Biochemist: The target is a hypervirulence associated TUDOR domain-containing protein from Agaricomycetes, possibly just one domain of it. The site spans strands, loops and an acidic helix.

Target sequence: MSSSHVKDKHSEPIRVGDTVASKARGGRQYGEVTDIVTTKEEAEEAGAKNPPKVLYEDQHGHLVSHNPGTVVHGEDPTK

Starting binder, a nanobody: QVQLVETGGGLVQPGGSLRLSCTASGFTGDITISTWYRQAPGKQRELVAVIYSRRGRTNYTDSVRGRFTISRDNTKNMVYLQMNSLKPEDTAVYYCNVYFTNSWGQGTQVTVSS

In silico complex, binder last:
Amino acid sequence: MSSSHVKDKHSEPIRVGDTVASKARGGRQYGEVTDIVTTKEEAEEAGAKNPPKVLYEDQHGHLVSHNPGTVVHGEDPTK
Amino acid sequence: QVQLVETGGGLVQPGGSLRLSCTASGFTGDITISTWYRQAPGKQRELVAVIYSRRGRTNYTDSVRGRFTISRDNTKNMVYLQMNSLKPEDTAVYYCNVYFTNSWGQGTQVTVSS
């Protein structure tokens, strides 16, 4: 199964290394994708729950996980 | 304060191999993820590979998948990047990082040229 199967809010394929963003309380979280997990085993290996998830380090150094359909490419989650 | 030292770079012909090493010191928490980045002249630093500490899960950008292998020696706080089938496009300064730090080492230069 190719990584192009997991897509952002605008149906753009998400790849490791892409910059993505999501909305968060008090602003936004954005960073480079470190992982995309689609199975329960993959999620457990990466420390995420309820796949599918896109993982990235946000601009403050926190590892965050979000549903793929809630992120956009770039740093501005309102686009 | 975390200090990061990268070694193992050099000049190599296309198709060659190099093994990079990264030593992290001064880290006081659990290391969740370790990463390699690279920066070519005139370009932004970009992610290359990641390794998760708990179960050793790895991931790579598409440009290096199948050619590079990240690994970690948990007993020595060492992170490695084995680079095979090197291409001129891999020419860059390579940096390691331990997640949740703003500290960067000087990096190690990899030059792939015929």

Numbering is sequential along each chain, not by an antibody scheme. How do they meet?

Structural biologist: All structures and binding effects here are predictions, so experiments might disagree. In the binder's CDR2, Arg57 forms salt bridges with target Asp35 and Glu45, while Tyr52 hydrogen-bonds to target Thr34 and Asp35. In CDR3, Phe100 rests against target Gly61 and Leu63.

Biochemist: With Arg57Lys and Phe100Leu, would you call the binder stronger or weaker?

Structural biologist: Much weaker, by prediction, with no reliable placement on the target. Lysine keeps the charge but may not span both acids, and leucine offers less surface than phenylalanine.

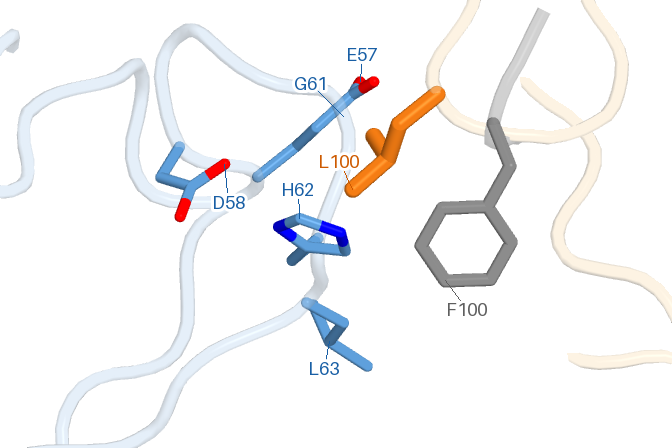
Phe100Leu, overlaid on the parent's pose near target Gly61 and Leu63, with the old side chain gray, the new orange and target residues blue. Here and below, any dashes link polar atoms that lie close in one sampled model; some don't hold up in repeat predictions, and the text doesn't count them.

Biochemist: What happens to predicted affinity with Tyr99Asn and Phe100Met?

Structural biologist: It falls, and the pose is uncertain. Binder Tyr99 has no stable target contact, so lost Phe100 packing or an altered CDR3 shape could be responsible.

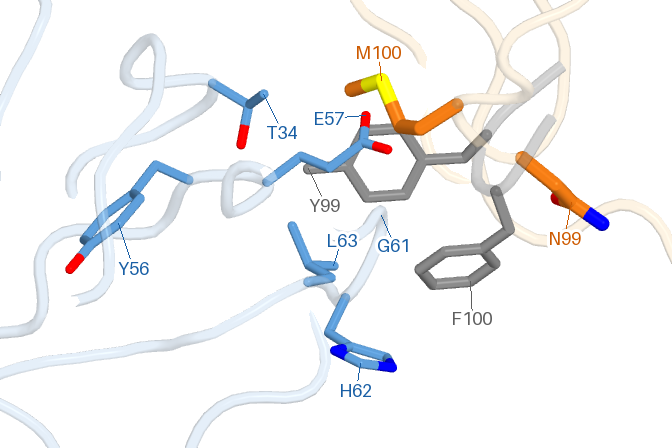
Phe100Met and Tyr99Asn near target Glu57, Gly61 and Leu63.

Biochemist: Is Val50Met with Arg55Trp an upgrade over the parent sequence?

Structural biologist: No, a large predicted downgrade, without a dependable pose. In the parent, these CDR2 residues touch target Thr34 and Glu45, respectively. Extra bulk may fit poorly, and a positive charge beside the acidic helix disappears.

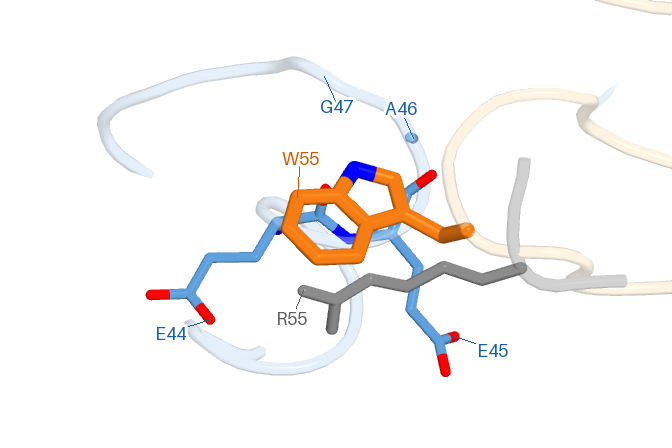
Arg55Trp near target Glu44 and Glu45.

Biochemist: Should I expect Arg57Trp and Phe100Leu to leave binding intact?

Structural biologist: Expect it to worsen greatly. The new contacts are uncertain, but tryptophan cannot replace arginine's salt bridges, and the ring against target Leu63 goes too.

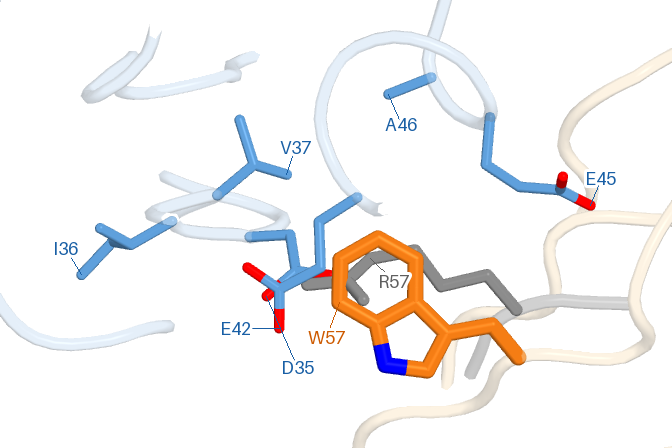
Arg57Trp near target Asp35, Glu42 and Glu45.

Biochemist: Would the Tyr52Trp, Arg57Phe variant be preferred?

Structural biologist: No, the parent is predicted to bind far better. No convincing pose emerges, perhaps because target Asp35 loses both a hydroxyl and a positive charge as partners.

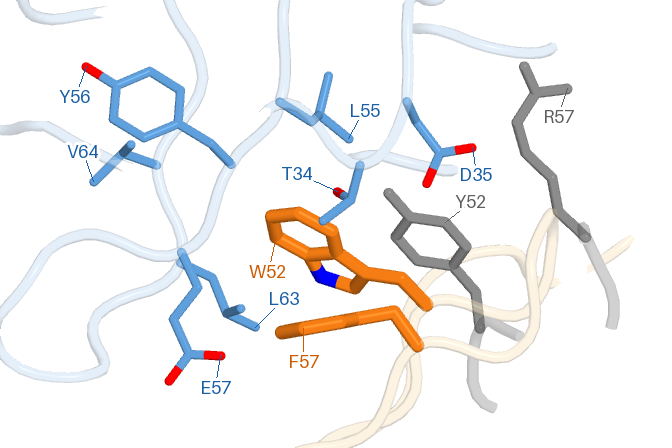
Tyr52Trp and Arg57Phe near target Thr34, Asp35 and Leu55.

Biochemist: Stronger or weaker with Val50Glu and Phe100Leu?

Structural biologist: Far weaker in the prediction, and the placement is unresolved. Glutamate puts negative charge where valine meets target Thr34, plausibly unwelcome on this acidic surface, while leucine may reduce CDR3 packing.

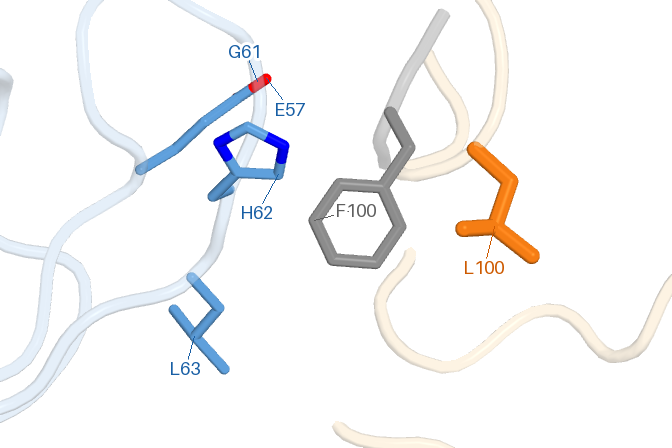
Phe100Leu, overlaid on the parent's pose near target Gly61 and Leu63.

Biochemist: How does predicted affinity respond to Tyr52His and Arg57Asn?

Structural biologist: It drops sharply, leaving no trustworthy pose. Both replacements are polar but shorter, and may fail to reach target Asp35 as the originals do.

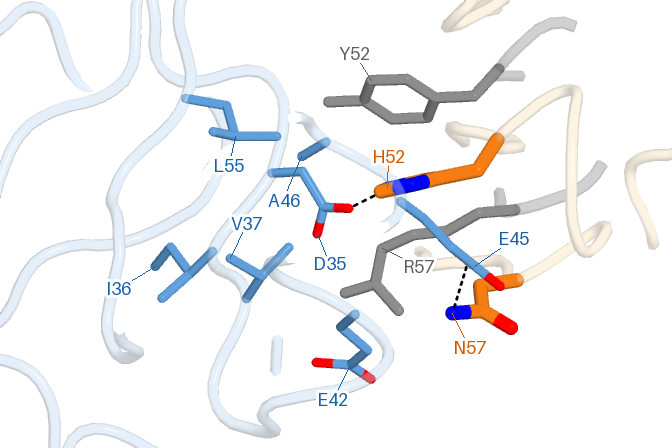
Tyr52His and Arg57Asn near target Asp35 and Glu45.

Biochemist: Is Tyr52Glu with Phe100Ile an upgrade?

Structural biologist: No, a predicted sideways move. Binder Glu52 only grazes target Glu45, and Ile100 makes no lasting contact. However, binder Arg57 and Asn59 gain hydrogen bonds to the target backbone at Ile36 and Thr34, which may compensate.

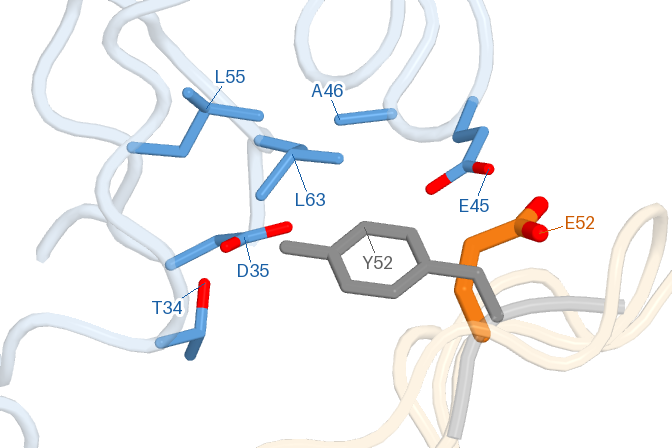
Tyr52Glu near target Thr34, Asp35 and Glu45.

Biochemist: Should Ile33Arg and Tyr99Ser alter binding?

Structural biologist: Yes, much for the worse, as modelled. Ile33 in CDR1 lies against target Thr34, where a long charged side chain may not fit, but without a credible pose the cause is unclear.

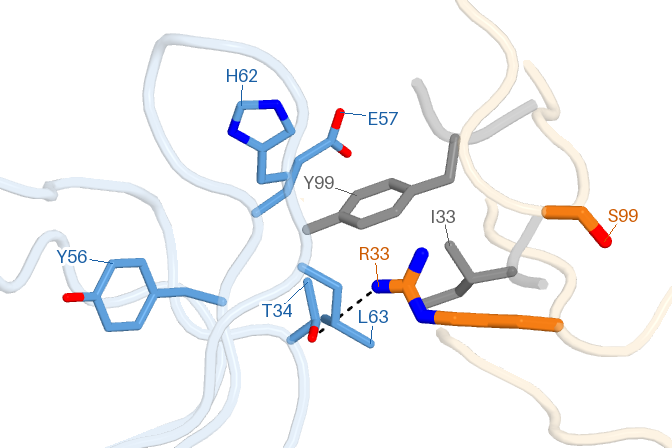
Ile33Arg and Tyr99Ser near target Thr34 and Glu57.

Biochemist: Would you prefer Arg57Ile with Tyr99Arg over the parent sequence?

Structural biologist: No, predicted binding strongly favors the parent. The variant cannot be placed reliably, and a new arginine in CDR3 apparently cannot make up for the CDR2 salt bridges.

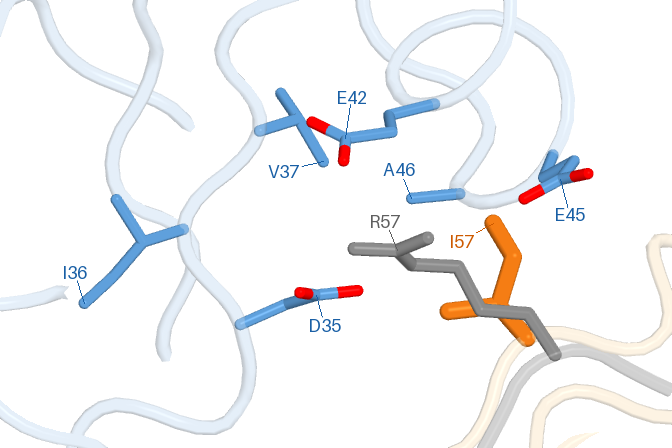
Arg57Ile, overlaid on the parent's pose near target Asp35 and Glu45.

Biochemist: Would Arg55Lys and Tyr99Ile make a stronger or weaker binder?

Structural biologist: Stronger, by prediction. Binder Lys55 retains contact with target Glu45 and adds a salt bridge to Glu44. Unlike the tyrosine, Ile99 nestles against target Glu57, His62 and Leu63, although binder Phe100 leaves Leu63. Either change could supply the gain, and both enter the parent sequence.

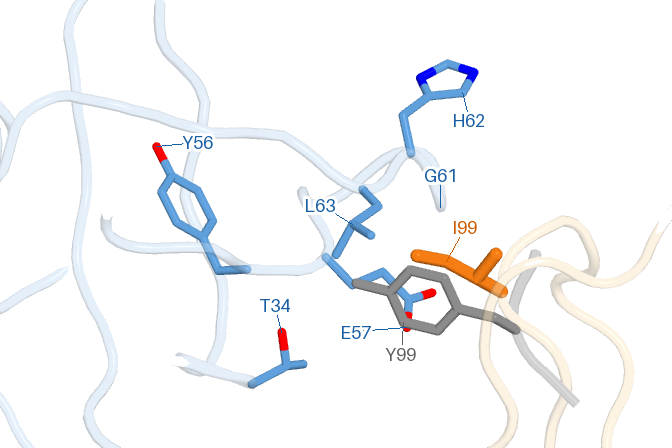
Tyr99Ile near target Glu57, His62 and Leu63.

Biochemist: Describe the effect of Arg57His and Ile99Ser.

Structural biologist: Predicted affinity falls steeply, with no clear pose. Histidine, short and mostly neutral, probably loses the salt bridges, and serine lacks isoleucine's packing surface.

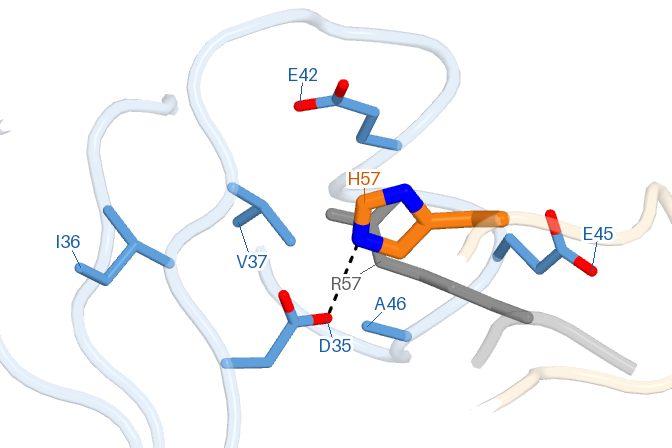
Arg57His near target Asp35, Glu42 and Glu45.

Biochemist: Are Ile33Leu and Ile99Ala an upgrade?

Structural biologist: No, predicted binding is comparable, so the parent stays. Binder Leu33 merely brushes target Thr34, and Ala99 gives up the isoleucine's contacts. Binder Phe100 now meets target Glu57, possibly offsetting that.

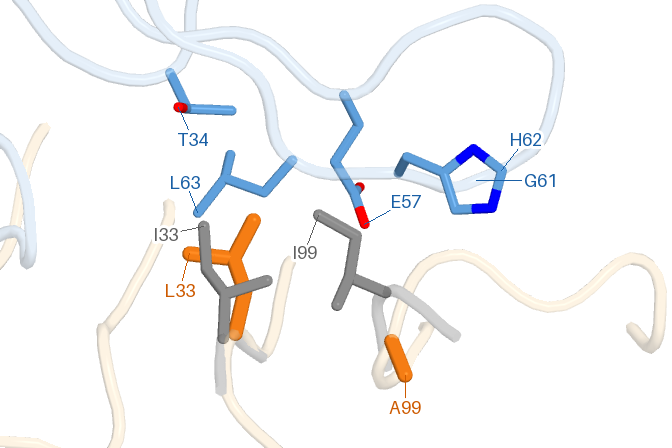
Ile99Ala and Ile33Leu near target Thr34, Glu57 and Leu63.

Biochemist: Should I expect Lys55Asn and Ile99Gln to leave binding intact?

Structural biologist: Expect a large loss. The geometry is uncertain, but the changes remove a charge beside target Glu44 and a hydrophobic partner for target Leu63.

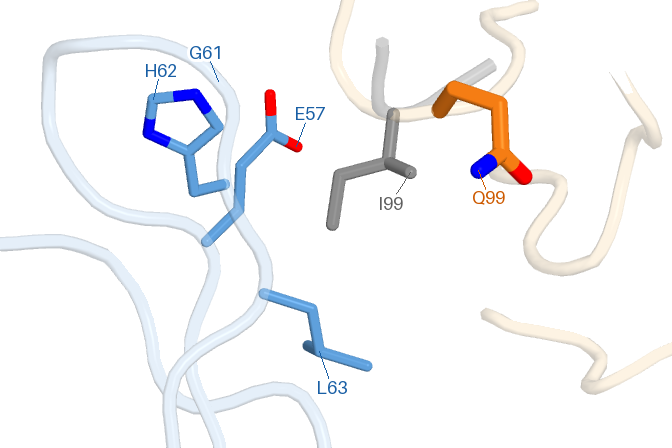
Ile99Gln, overlaid on the parent's pose near target Glu57 and Leu63.

Biochemist: Would the Ile33Ala, Phe100Gly variant be preferred?

Structural biologist: Yes, it is predicted to bind better and becomes the parent sequence. Binder Phe100 hardly reaches target Gly61, whereas Gly100 hydrogen-bonds to it, backbone to backbone. Ala33 lets go of target Thr34, but binder Leu47 now packs there, and binder Asn97 hydrogen-bonds to target Glu57. Less bulk may allow a closer fit, though neither change is isolated.

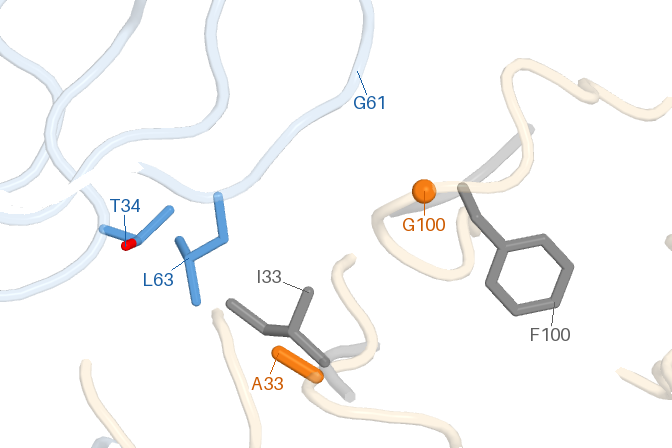
Phe100Gly and Ile33Ala near target Thr34, Gly61 and Leu63.

Biochemist: Stronger or weaker with Tyr52Glu and Asn102Arg?

Structural biologist: Much weaker, as computed. Glu52 loses tyrosine's hydrogen bond to target Thr34 and its packing against Asp35, Ala46 and Leu55. In CDR3, Arg102 only skims the target, as asparagine does. Framework Tyr37 and Leu47 also lose hydrogen bonds. The earlier tolerance of Tyr52Glu may depend on the surrounding sequence.

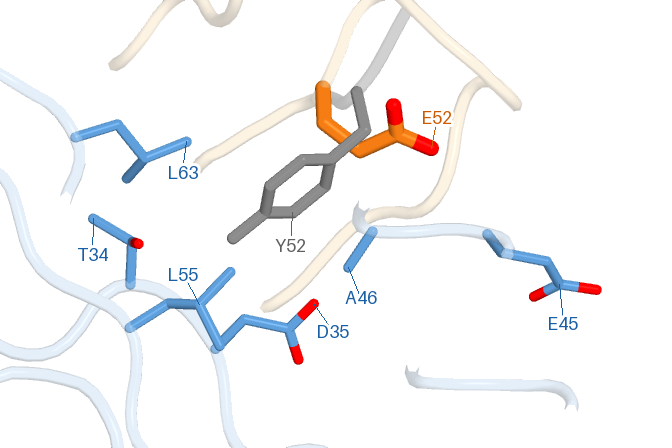
Tyr52Glu near target Thr34, Asp35 and Leu55.

Biochemist: What do Val50Tyr and Ile99Tyr do to predicted affinity?

Structural biologist: It falls a long way. The tyrosines hydrogen-bond to target Glu57 and the Gly61 backbone, respectively, but binder Tyr37 and Leu47 lose their bonds to target Glu57 and Glu32. The larger rings may push the framework away.

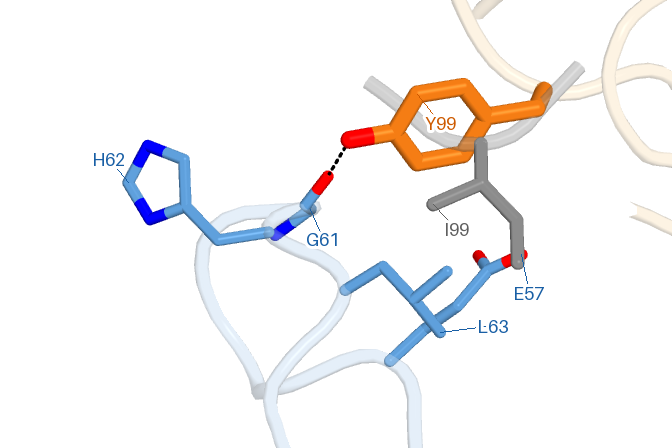
Ile99Tyr near target Glu57 and Gly61.

Biochemist: Is Arg57Lys with Asn102Tyr an upgrade?

Structural biologist: No, a major predicted downgrade. Binder Lys57 keeps the salt bridge to target Asp35 but not to Glu45, while Tyr102 gains packing against target Gly61. Arginine's reach and broad charged group seem to matter beyond charge alone.

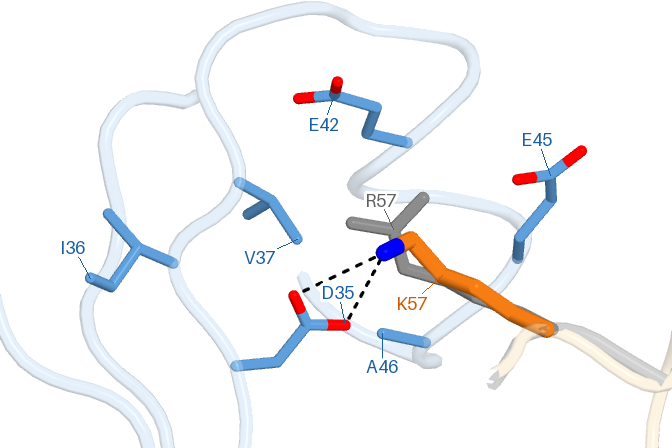
Arg57Lys near target Asp35, Glu42 and Glu45.

Biochemist: Should Tyr52Trp and Lys55Phe alter binding?

Structural biologist: Yes, predicted binding is far worse. Trp52 touches more of the target, and the Phe55 backbone bonds to target Glu45. Yet binder Arg57 switches a salt bridge from target Glu45 to Glu42, and binder Asn97 loses target Glu57. Those rearrangements may outweigh the added contacts.

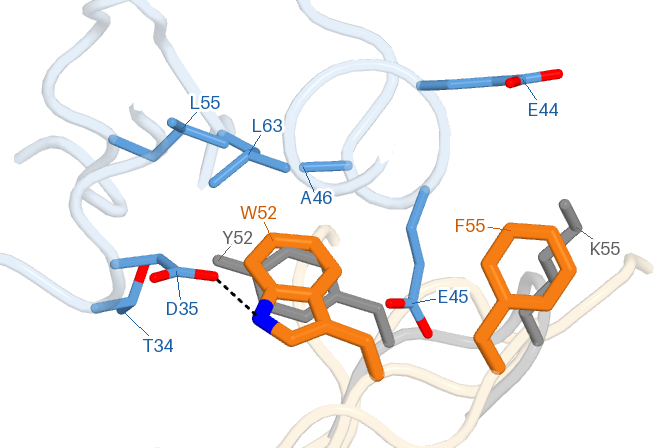
Tyr52Trp and Lys55Phe near target Asp35, Glu45 and Leu55.

Biochemist: Which design is best overall?

Structural biologist: The one carrying Ile33Ala, Arg55Lys, Tyr99Ile and Phe100Gly. It is predicted to bind far better than the start, with moderate confidence in its interface.

Its sequence: QVQLVETGGGLVQPGGSLRLSCTASGFTGDITASTWYRQAPGKQRELVAVIYSRKGRTNYTDSVRGRFTISRDNTKNMVYLQMNSLKPEDTAVYYCNVIGTNSWGQGTQVTVSS

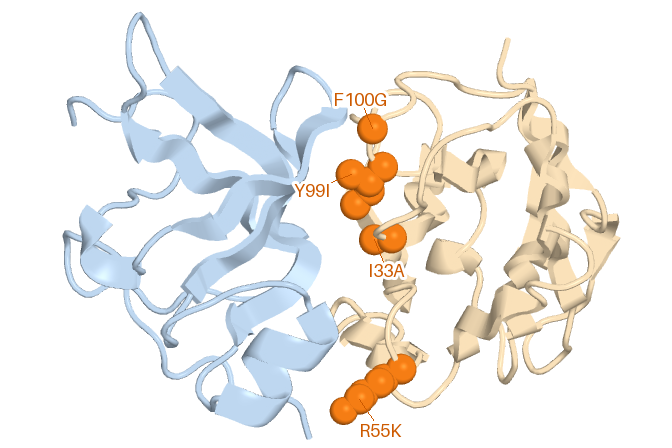
The final complex, with the target pale blue, the binder pale orange and side chains that differ from the start as orange spheres.

Biochemist: So what does this target want from a binder?

Structural biologist: The predictions favor a CDR2 that complements the acidic patch, with Arg57 bridging target Asp35 and Glu45, and Lys55 against Glu45, although its Glu44 bridge does not persist. Every variant replacing Arg57 fares far worse, albeit always alongside another change. Compact Val50, the ring and hydroxyl of Tyr52, and polar Asn59 cover target Thr34 and Asp35.

In CDR3, they favor hydrophobic Ile99 against target Leu63, though alanine is tolerated in one pairing, and glycine at 100, paired with small Ala33 in CDR1, for backbone bonding to target Gly61. They argue against removing CDR2's positive charges, or adding bulk that costs the hydrogen bonds from binder Tyr37, Leu47 and Asn97, even when new contacts appear elsewhere.